The target is 7,8-dihydroneopterin aldolase from Alteromonadaceae.

Target sequence: MTSPIAHSDRVLIRNLQLDVLIGVYDFERLAPQRVIFEVDLHTDCRPAGLSDNVVDAVNYAQVTDVITKISVASEYQLLEALAEDVATQVLAQFSTVSCIDITIHKPDIMPNDVKVAIAISRTRAAQY

Starting nanobody, numbered sequentially along its chain: QVQLQESGGGLVQAGGSLRLSCAASAAVSPFFPYGWYRQAPGKERAAAAAATGGGRIYAADSVKGRFTISRDNAKNTVYLQMNSLKPEDTAVYYCAASSDARGEMKYWGQGTQVTVSS

Computed backbone of the complex, before any changes:
Amino acid sequence: MTSPIAHSDRVLIRNLQLDVLIGVYDFERLAPQRVIFEVDLHTDCRPAGLSDNVVDAVNYAQVTDVITKISVASEYQLLEALAEDVATQVLAQFSTVSCIDITIHKPDIMPNDVKVAIAISRTRAAQY
Amino acid sequence: QVQLQESGGGLVQAGGSLRLSCAASAAVSPFFPYGWYRQAPGKERAAAAAATGGGRIYAADSVKGRFTISRDNAKNTVYLQMNSLKPEDTAVYYCAASSDARGEMKYWGQGTQVTVSS
Repeated sequence: MTSPIAHSDRVLIRNLQLDVLIGVYDFERLAPQRVIFEVDLHTDCRPAGLSDNVVDAVNYAQVTDVITKISVASEYQLLEALAEDVATQVLAQFSTVSCIDITIHKPDIMPNDVKVAIAISRTRAAQY
Repeated sequence: QVQLQESGGGLVQAGGSLRLSCAASAAVSPFFPYGWYRQAPGKERAAAAAATGGGRIYAADSVKGRFTISRDNAKNTVYLQMNSLKPEDTAVYYCAASSDARGEMKYWGQGTQVTVSS
């Protein structure tokens, strides 16, 4: 049996490009700008792998739709706030996802090929 | 302390063109946004056109396709080319530049009047 720390199953969403109202400047409210999501959904993939039944898998198309609907409707100033909202909603709606890692890139903001992004990780909170 | 000075305003007939210039007293960081704001009579000052350090351009819907913003870093100068001018473009135009990417344009020019007659 492998250590949980050494190995972790994930469902990956890559290169999810969305046009989002985001940013702290008043002129950033004039038009959406492109952001890019990279998402890791931590889940045990073995039940789906053994059953070959879609009901045992994380529905990554539904996750993508949730992320899209949240992001397109949002007007956050900060990428951190958008990421936090996405993390909260995905963990609430997809019970077999134990942890979500979210990276949001803002690819068009900096000169000289400078890359900026934020990355968060959120684990399902225990009930109190 | 950076000082910004606009020039190129004036009176123009509808359908005409003007080019505004904004000279900076010192180099402004290329990492922060810059833009042109305008304040029409009785209205709040609002962005007309702005650009990020990376070159992403924003324009108010009312000026899209007619106004072009550009920058010459060697001359520390920002430009606004205004074509197909309309009477509703009448305003004081301000050059602005940021210093910290925290949502505030820190440096502002004194403004230049643009008046478009019908």

All structures here are predicted, and each effect on binding is computed from a model's assessment of the interface rather than measured.

The first candidate combines F31I, A50G and R102H. In the starting binder, Phe31 of CDR1 rests against target Met110 and Pro111, Ala50 of CDR2 meets target Phe27, and Arg102 of CDR3 grazes target Val24 and Tyr25. Predicted affinity falls. The binder cannot be placed reliably, so there are no new contacts to read. Trimming two nonpolar side chains may cost buried surface, but no single edit can be blamed.

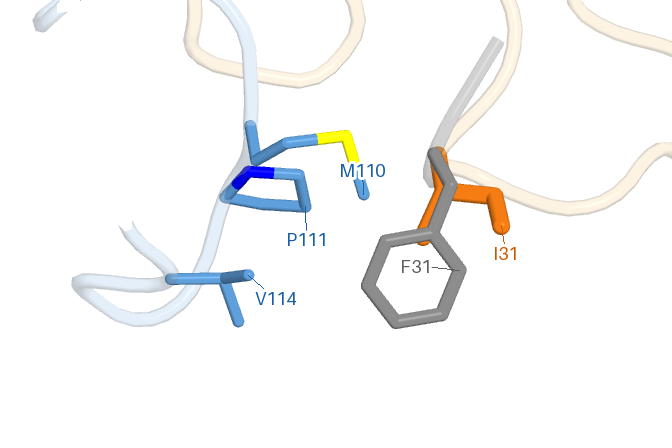
F31I beside target Met110 and Pro111, with the old side chain in gray, the new one in orange and target residues in blue. These views use one predicted model apiece and draw its polar contacts as dashes; the text counts only contacts that most of the models share.

Y58Q changes a CDR2 tyrosine that lies against target Phe27, Glu28 and Ala31 and hydrogen-bonds to Gln33. The modelled interaction gets weaker, and the binding geometry is uncertain. Glutamine can still form hydrogen bonds, which suggests that the missing feature is the broad aromatic face.

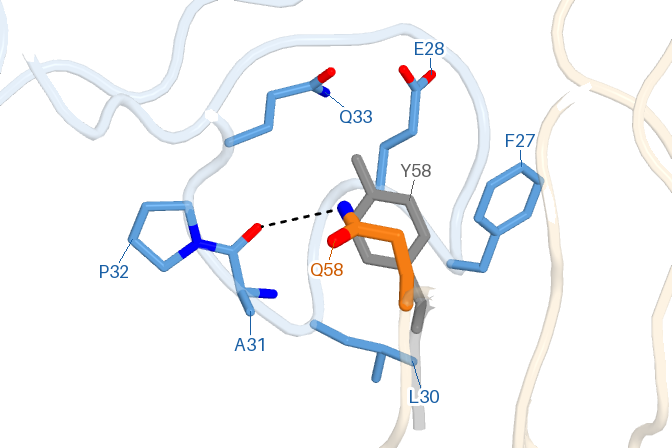
Y58Q with target Phe27, Glu28, Ala31 and Gln33.

Binder Thr52, in CDR2, touches target Ile109 and hydrogen-bonds to the backbone of Asp108. The edit T52V is predicted to be strongly deleterious, and no dependable complex emerges. Valine has nearly the shape of threonine, with a methyl in place of the hydroxyl, so the loss of that hydrogen bond is the likely cause.

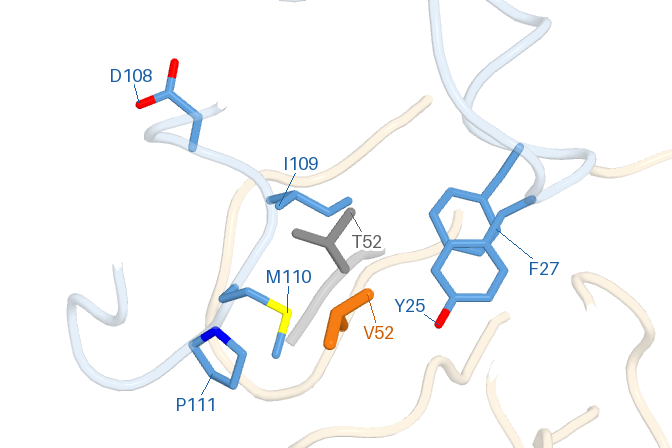
T52V with target Phe27, Asp108 and Ile109.

T52I replaces the same threonine, next to target Asp108 and Ile109, with a larger branched residue. Predicted affinity falls relative to the starting design, again without a trustworthy placement. Isoleucine also lacks the hydroxyl, and its extra nonpolar surface apparently cannot fully compensate.

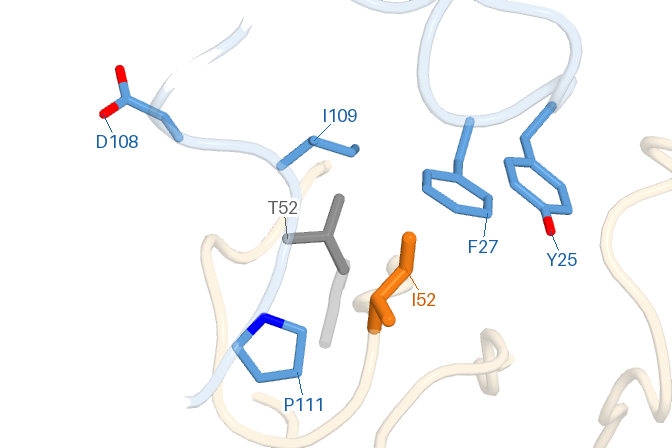
T52I with target Phe27, Asp108 and Ile109.

The next candidate carries P33A, G54F and E104N. Binder Pro33 in CDR1 contacts target Tyr25 and Phe27, Gly54 in CDR2 shares a main-chain hydrogen bond with target Ile109, and Glu104 in CDR3 skims target Tyr25. Together the edits are predicted to destabilize the complex, leaving its arrangement unclear. A phenyl ring might crowd the close backbone approach at position 54, though the three effects cannot be separated.

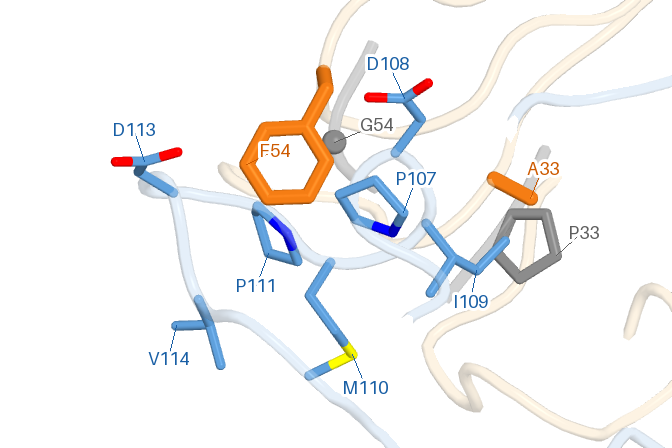
G54F and P33A, with target residues including Asp108, Ile109 and Met110.

Y58F, again made on the starting binder, removes the hydroxyl from the tyrosine that contacts target Phe27, Glu28 and Ala31 and bonds to Gln33. Predicted affinity rises sharply, and this becomes the best design so far. Phe58 lies against target Phe27, Glu28, Leu30 and Gln33, without the hydrogen bond. The site seems to favor a plain aromatic ring, perhaps because stripping water from a hydroxyl costs more than its bond repays.

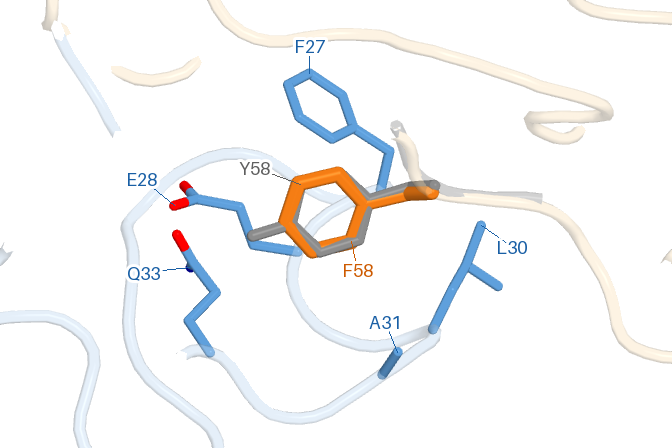
Y58F with target Phe27, Glu28, Leu30 and Gln33.

With Phe58 carried forward, I57V shortens the adjacent CDR2 residue, which has no consistent contact with the target. The edit is predicted to be neutral and is not kept. Valine likewise stays clear of the target, so the missing carbon probably matters little.

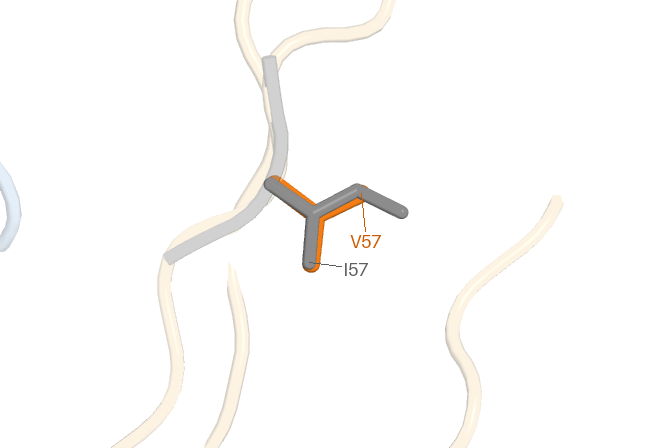
I57V, with no target residue near enough to be drawn.

R102P puts a rigid ring into CDR3, where the binder's arginine only brushes target Val24 and Tyr25. The modelled interaction is essentially unchanged, and the best design so far stands. Proline makes the same faint contacts, suggesting that the arginine's charge and reach contribute little.

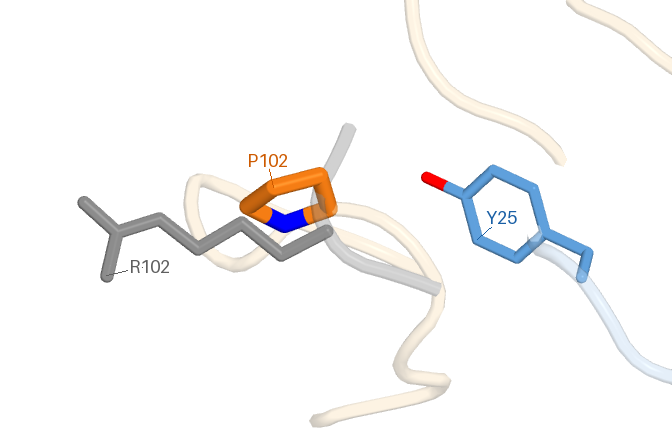
R102P beside target Tyr25.

G53L adds a side chain to a CDR2 glycine in light contact with target Ile109, Met110 and Pro111. The modelled interaction gets much weaker. Leu53 does settle against target Pro111, so the contacts alone do not explain the loss. This turn may depend on backbone angles that glycine adopts more easily.

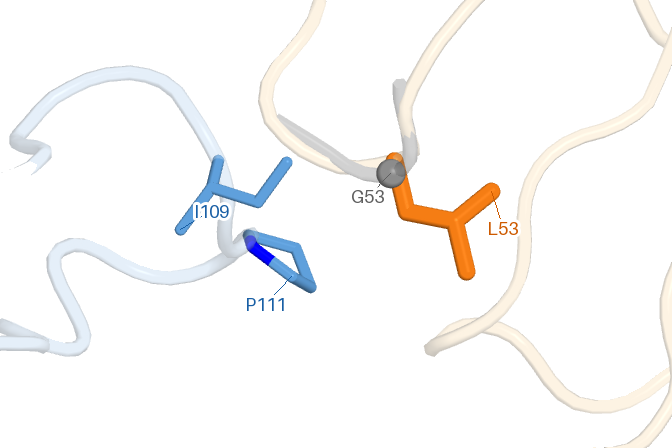
G53L with target Ile109 and Pro111.

F31Y adds a hydroxyl to the CDR1 ring that rests on target Met110 and Pro111. Predicted affinity holds about level, and the edit is set aside. Tyrosine keeps both partners, and its hydroxyl appears to be tolerated without adding anything.

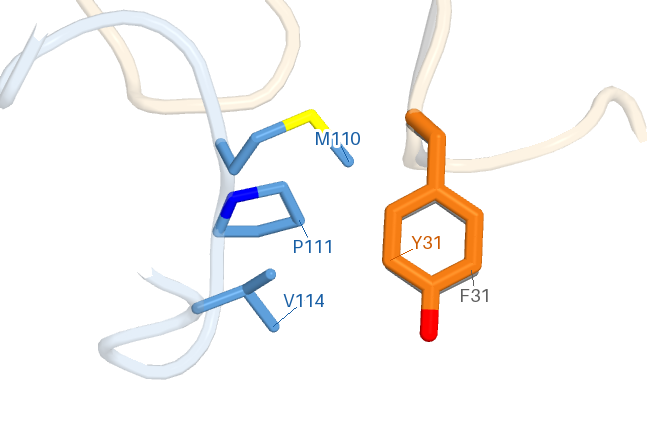
F31Y with target Met110 and Pro111.

Another candidate joins P30S, P33G and R102P. In the binder's CDR1, Pro30 grazes target Pro111 and Pro33 sits against target Tyr25 and Phe27, while Arg102 of CDR3 brushes target Val24 and Tyr25. The combination is predicted to be beneficial, and all three edits enter the best design so far.

The new residues make only light contacts: Ser30 with target Pro111 and Asn112, and Gly33 and Pro102 with target Tyr25. Nearby, however, binder Phe32 takes over from Phe31 against target Met110 and Pro111, and its backbone gains a hydrogen bond to Tyr25. Removing two prolines plausibly lets CDR1 rearrange. The neutral result for R102P alone fits this reading, although neither CDR1 edit is isolated.

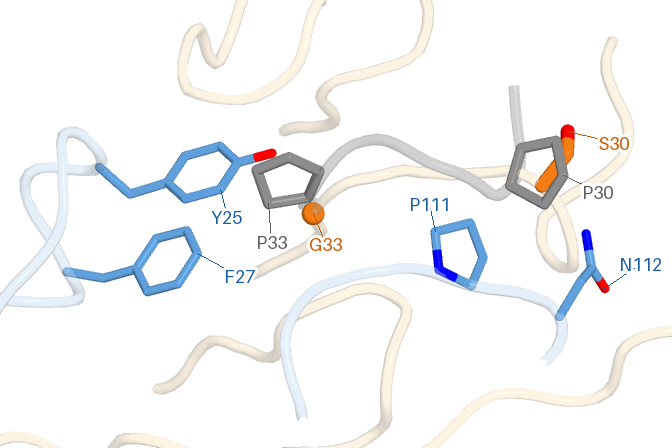
P33G and P30S with target Tyr25, Phe27, Pro111 and Asn112.

F32V then shrinks the binder residue that now meets target Met110 and Pro111 and bonds through its backbone to Tyr25. The edit is predicted to stabilize the complex and is carried forward. Val32 nestles among target Tyr25, Ile109 and Met110. Backbone hydrogen bonds appear from binder Gly54 to target Asp108 and from binder Asp100 to target Tyr25, and binder Pro102 reaches target Val24. Binder positions 32 and 103 each give up a bond to Tyr25. The compact side chain may allow the neighboring loops to seat more closely.

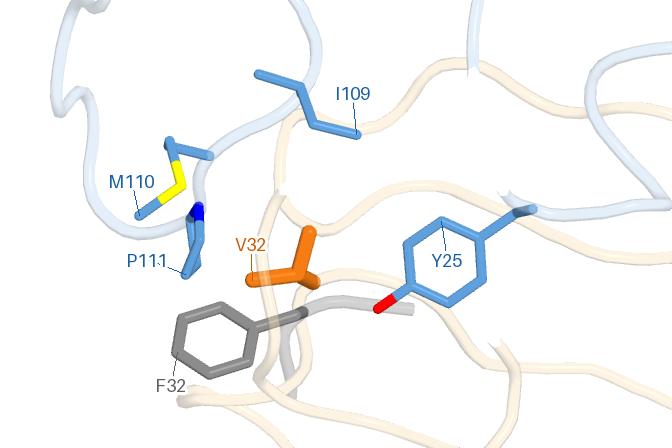
F32V with target Tyr25, Ile109, Met110 and Pro111.

G103M alters a CDR3 glycine whose main chain hydrogen-bonds to that of target Tyr25. Predicted affinity falls. Met103 touches target Val24, but the main-chain bond is gone, and binder Pro102 loses contact with target Val24 and Leu78. The long side chain seems to displace the loop.

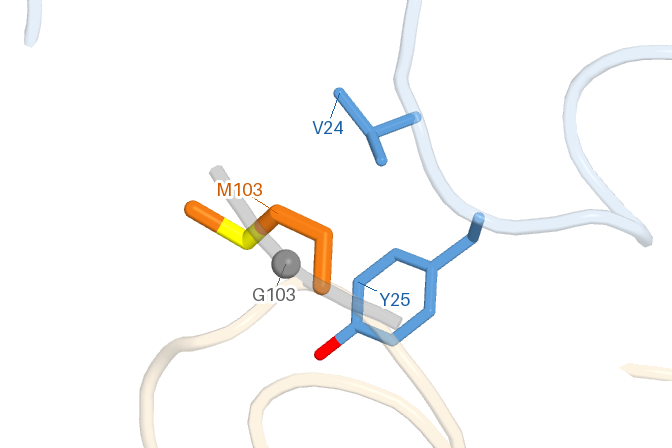
G103M with target Val24 and Tyr25.

Binder Phe58 by now spans target Phe27, Glu28, Leu30, Ala31 and Gln33. With F58V, the modelled interaction gets far weaker. Valine reaches only Phe27. Binder Arg56 picks up a contact with target Gln33, but the interactions that binder Gly54, Asp100 and Pro102 gained with Val32 disappear. Nonpolar character alone is apparently insufficient where a ring's breadth is needed to cover the patch.

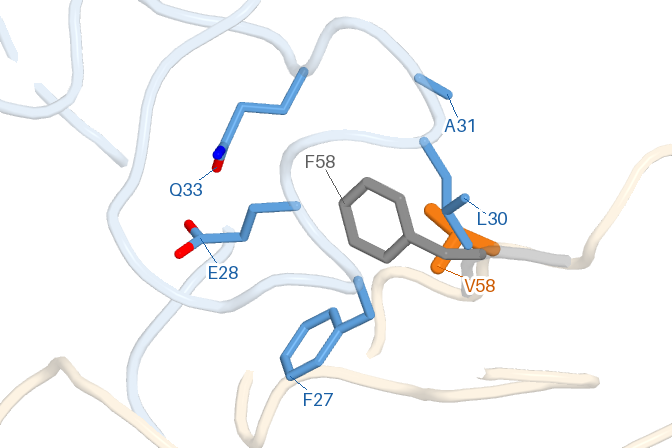
F58V with target Phe27, Glu28, Leu30, Ala31 and Gln33.

G54S changes the CDR2 glycine that now makes main-chain hydrogen bonds with target Asp108, Ile109 and Met110. The effect is predicted to be neutral, and glycine stays. In place of those bonds, Ser54 touches target Asp108 and hydrogen-bonds to its backbone, while binder Arg56 also comes against Asp108. Gains and losses probably offset each other.

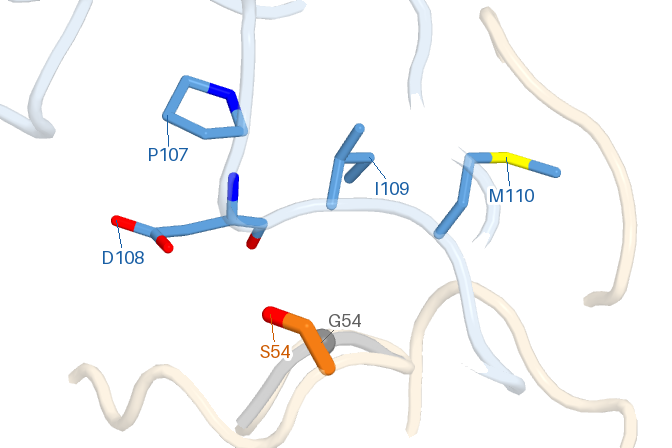
G54S with target Asp108, Ile109 and Met110.

A101L enlarges a CDR3 alanine in marginal contact with target Met110. This edit is predicted to be deleterious. Leu101 merely skims target Tyr25, binder Ser98 and Asp100 lose their hydrogen bonds to that tyrosine, and binder Pro102 leaves target Val24. The added bulk likely shifts the loop while burying little surface of its own.

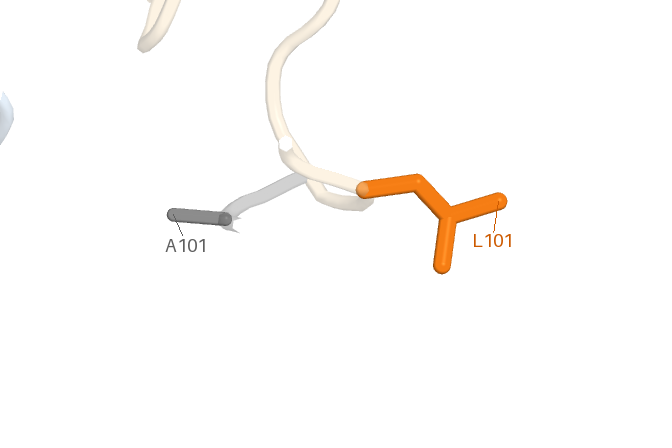
A101L, with the old binder overlaid on the new pose and no target residue near enough to be drawn.

S29P replaces a CDR1 serine whose backbone hydrogen-bonds to target Asn112. Predicted affinity falls steeply. Pro29 makes only glancing contact with target Pro111 and Asn112. Farther away, the main-chain bonds from binder Gly54 to target Asp108 and from binder Gly103 to target Tyr25 are lost, as is the contact of binder Pro102 with target Leu78. Proline has no amide hydrogen and restricts the backbone, and either property could undo the local bond and unsettle the other loops.

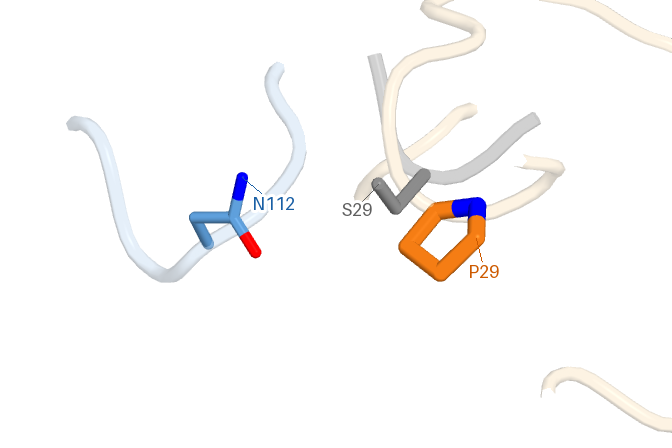
S29P beside target Asn112.

The best design overall carries P30S, F32V, P33G, Y58F and R102P, and its modelled interaction is far stronger than that of the starting nanobody.

Final sequence: QVQLQESGGGLVQAGGSLRLSCAASAAVSSFVGYGWYRQAPGKERAAAAAATGGGRIFAADSVKGRFTISRDNAKNTVYLQMNSLKPEDTAVYYCAASSDAPGEMKYWGQGTQVTVSS

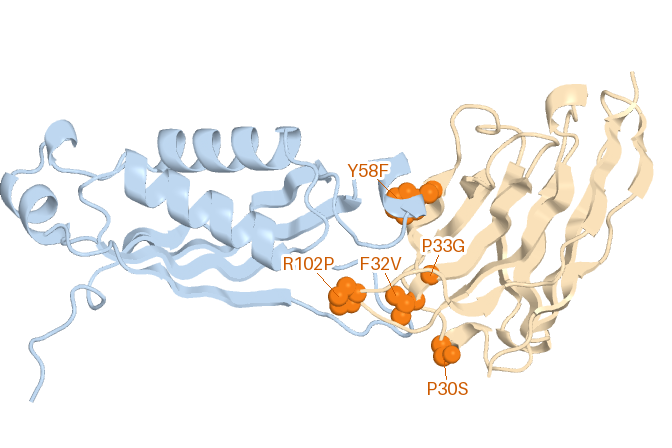
The final complex, with the target in pale blue, the binder in pale orange and side chains that differ from the start as orange spheres.

The predictions favor a binder that holds two stretches of the target, Val24 to Gln33 and Asp108 to Asn112. In the confidently modelled final complex, target Phe27 is surrounded by binder Ala47, Ala50, Thr52, Phe58 and Met105, while framework Tyr37 hydrogen-bonds to target Asp26. Binder position 58 does best with a broad aromatic ring that lacks a hydroxyl. Target Tyr25 takes hydrogen bonds from binder Ser98 and the backbones of Asp100 and Gly103. A compact nonpolar residue at binder position 32 links the two stretches, in a CDR1 without its prolines.

The second stretch is held largely through backbone hydrogen bonds. On the binder side, the predictions favor the threonine hydroxyl at 52, glycine at 53, glycine or serine at 54, and serine at 29. The conservative edits tried at 31 and 57 make little difference. The changes to avoid are glutamine or valine at 58, a purely aliphatic residue at 52, proline at 29, and bulky side chains at 53, 101 or 103.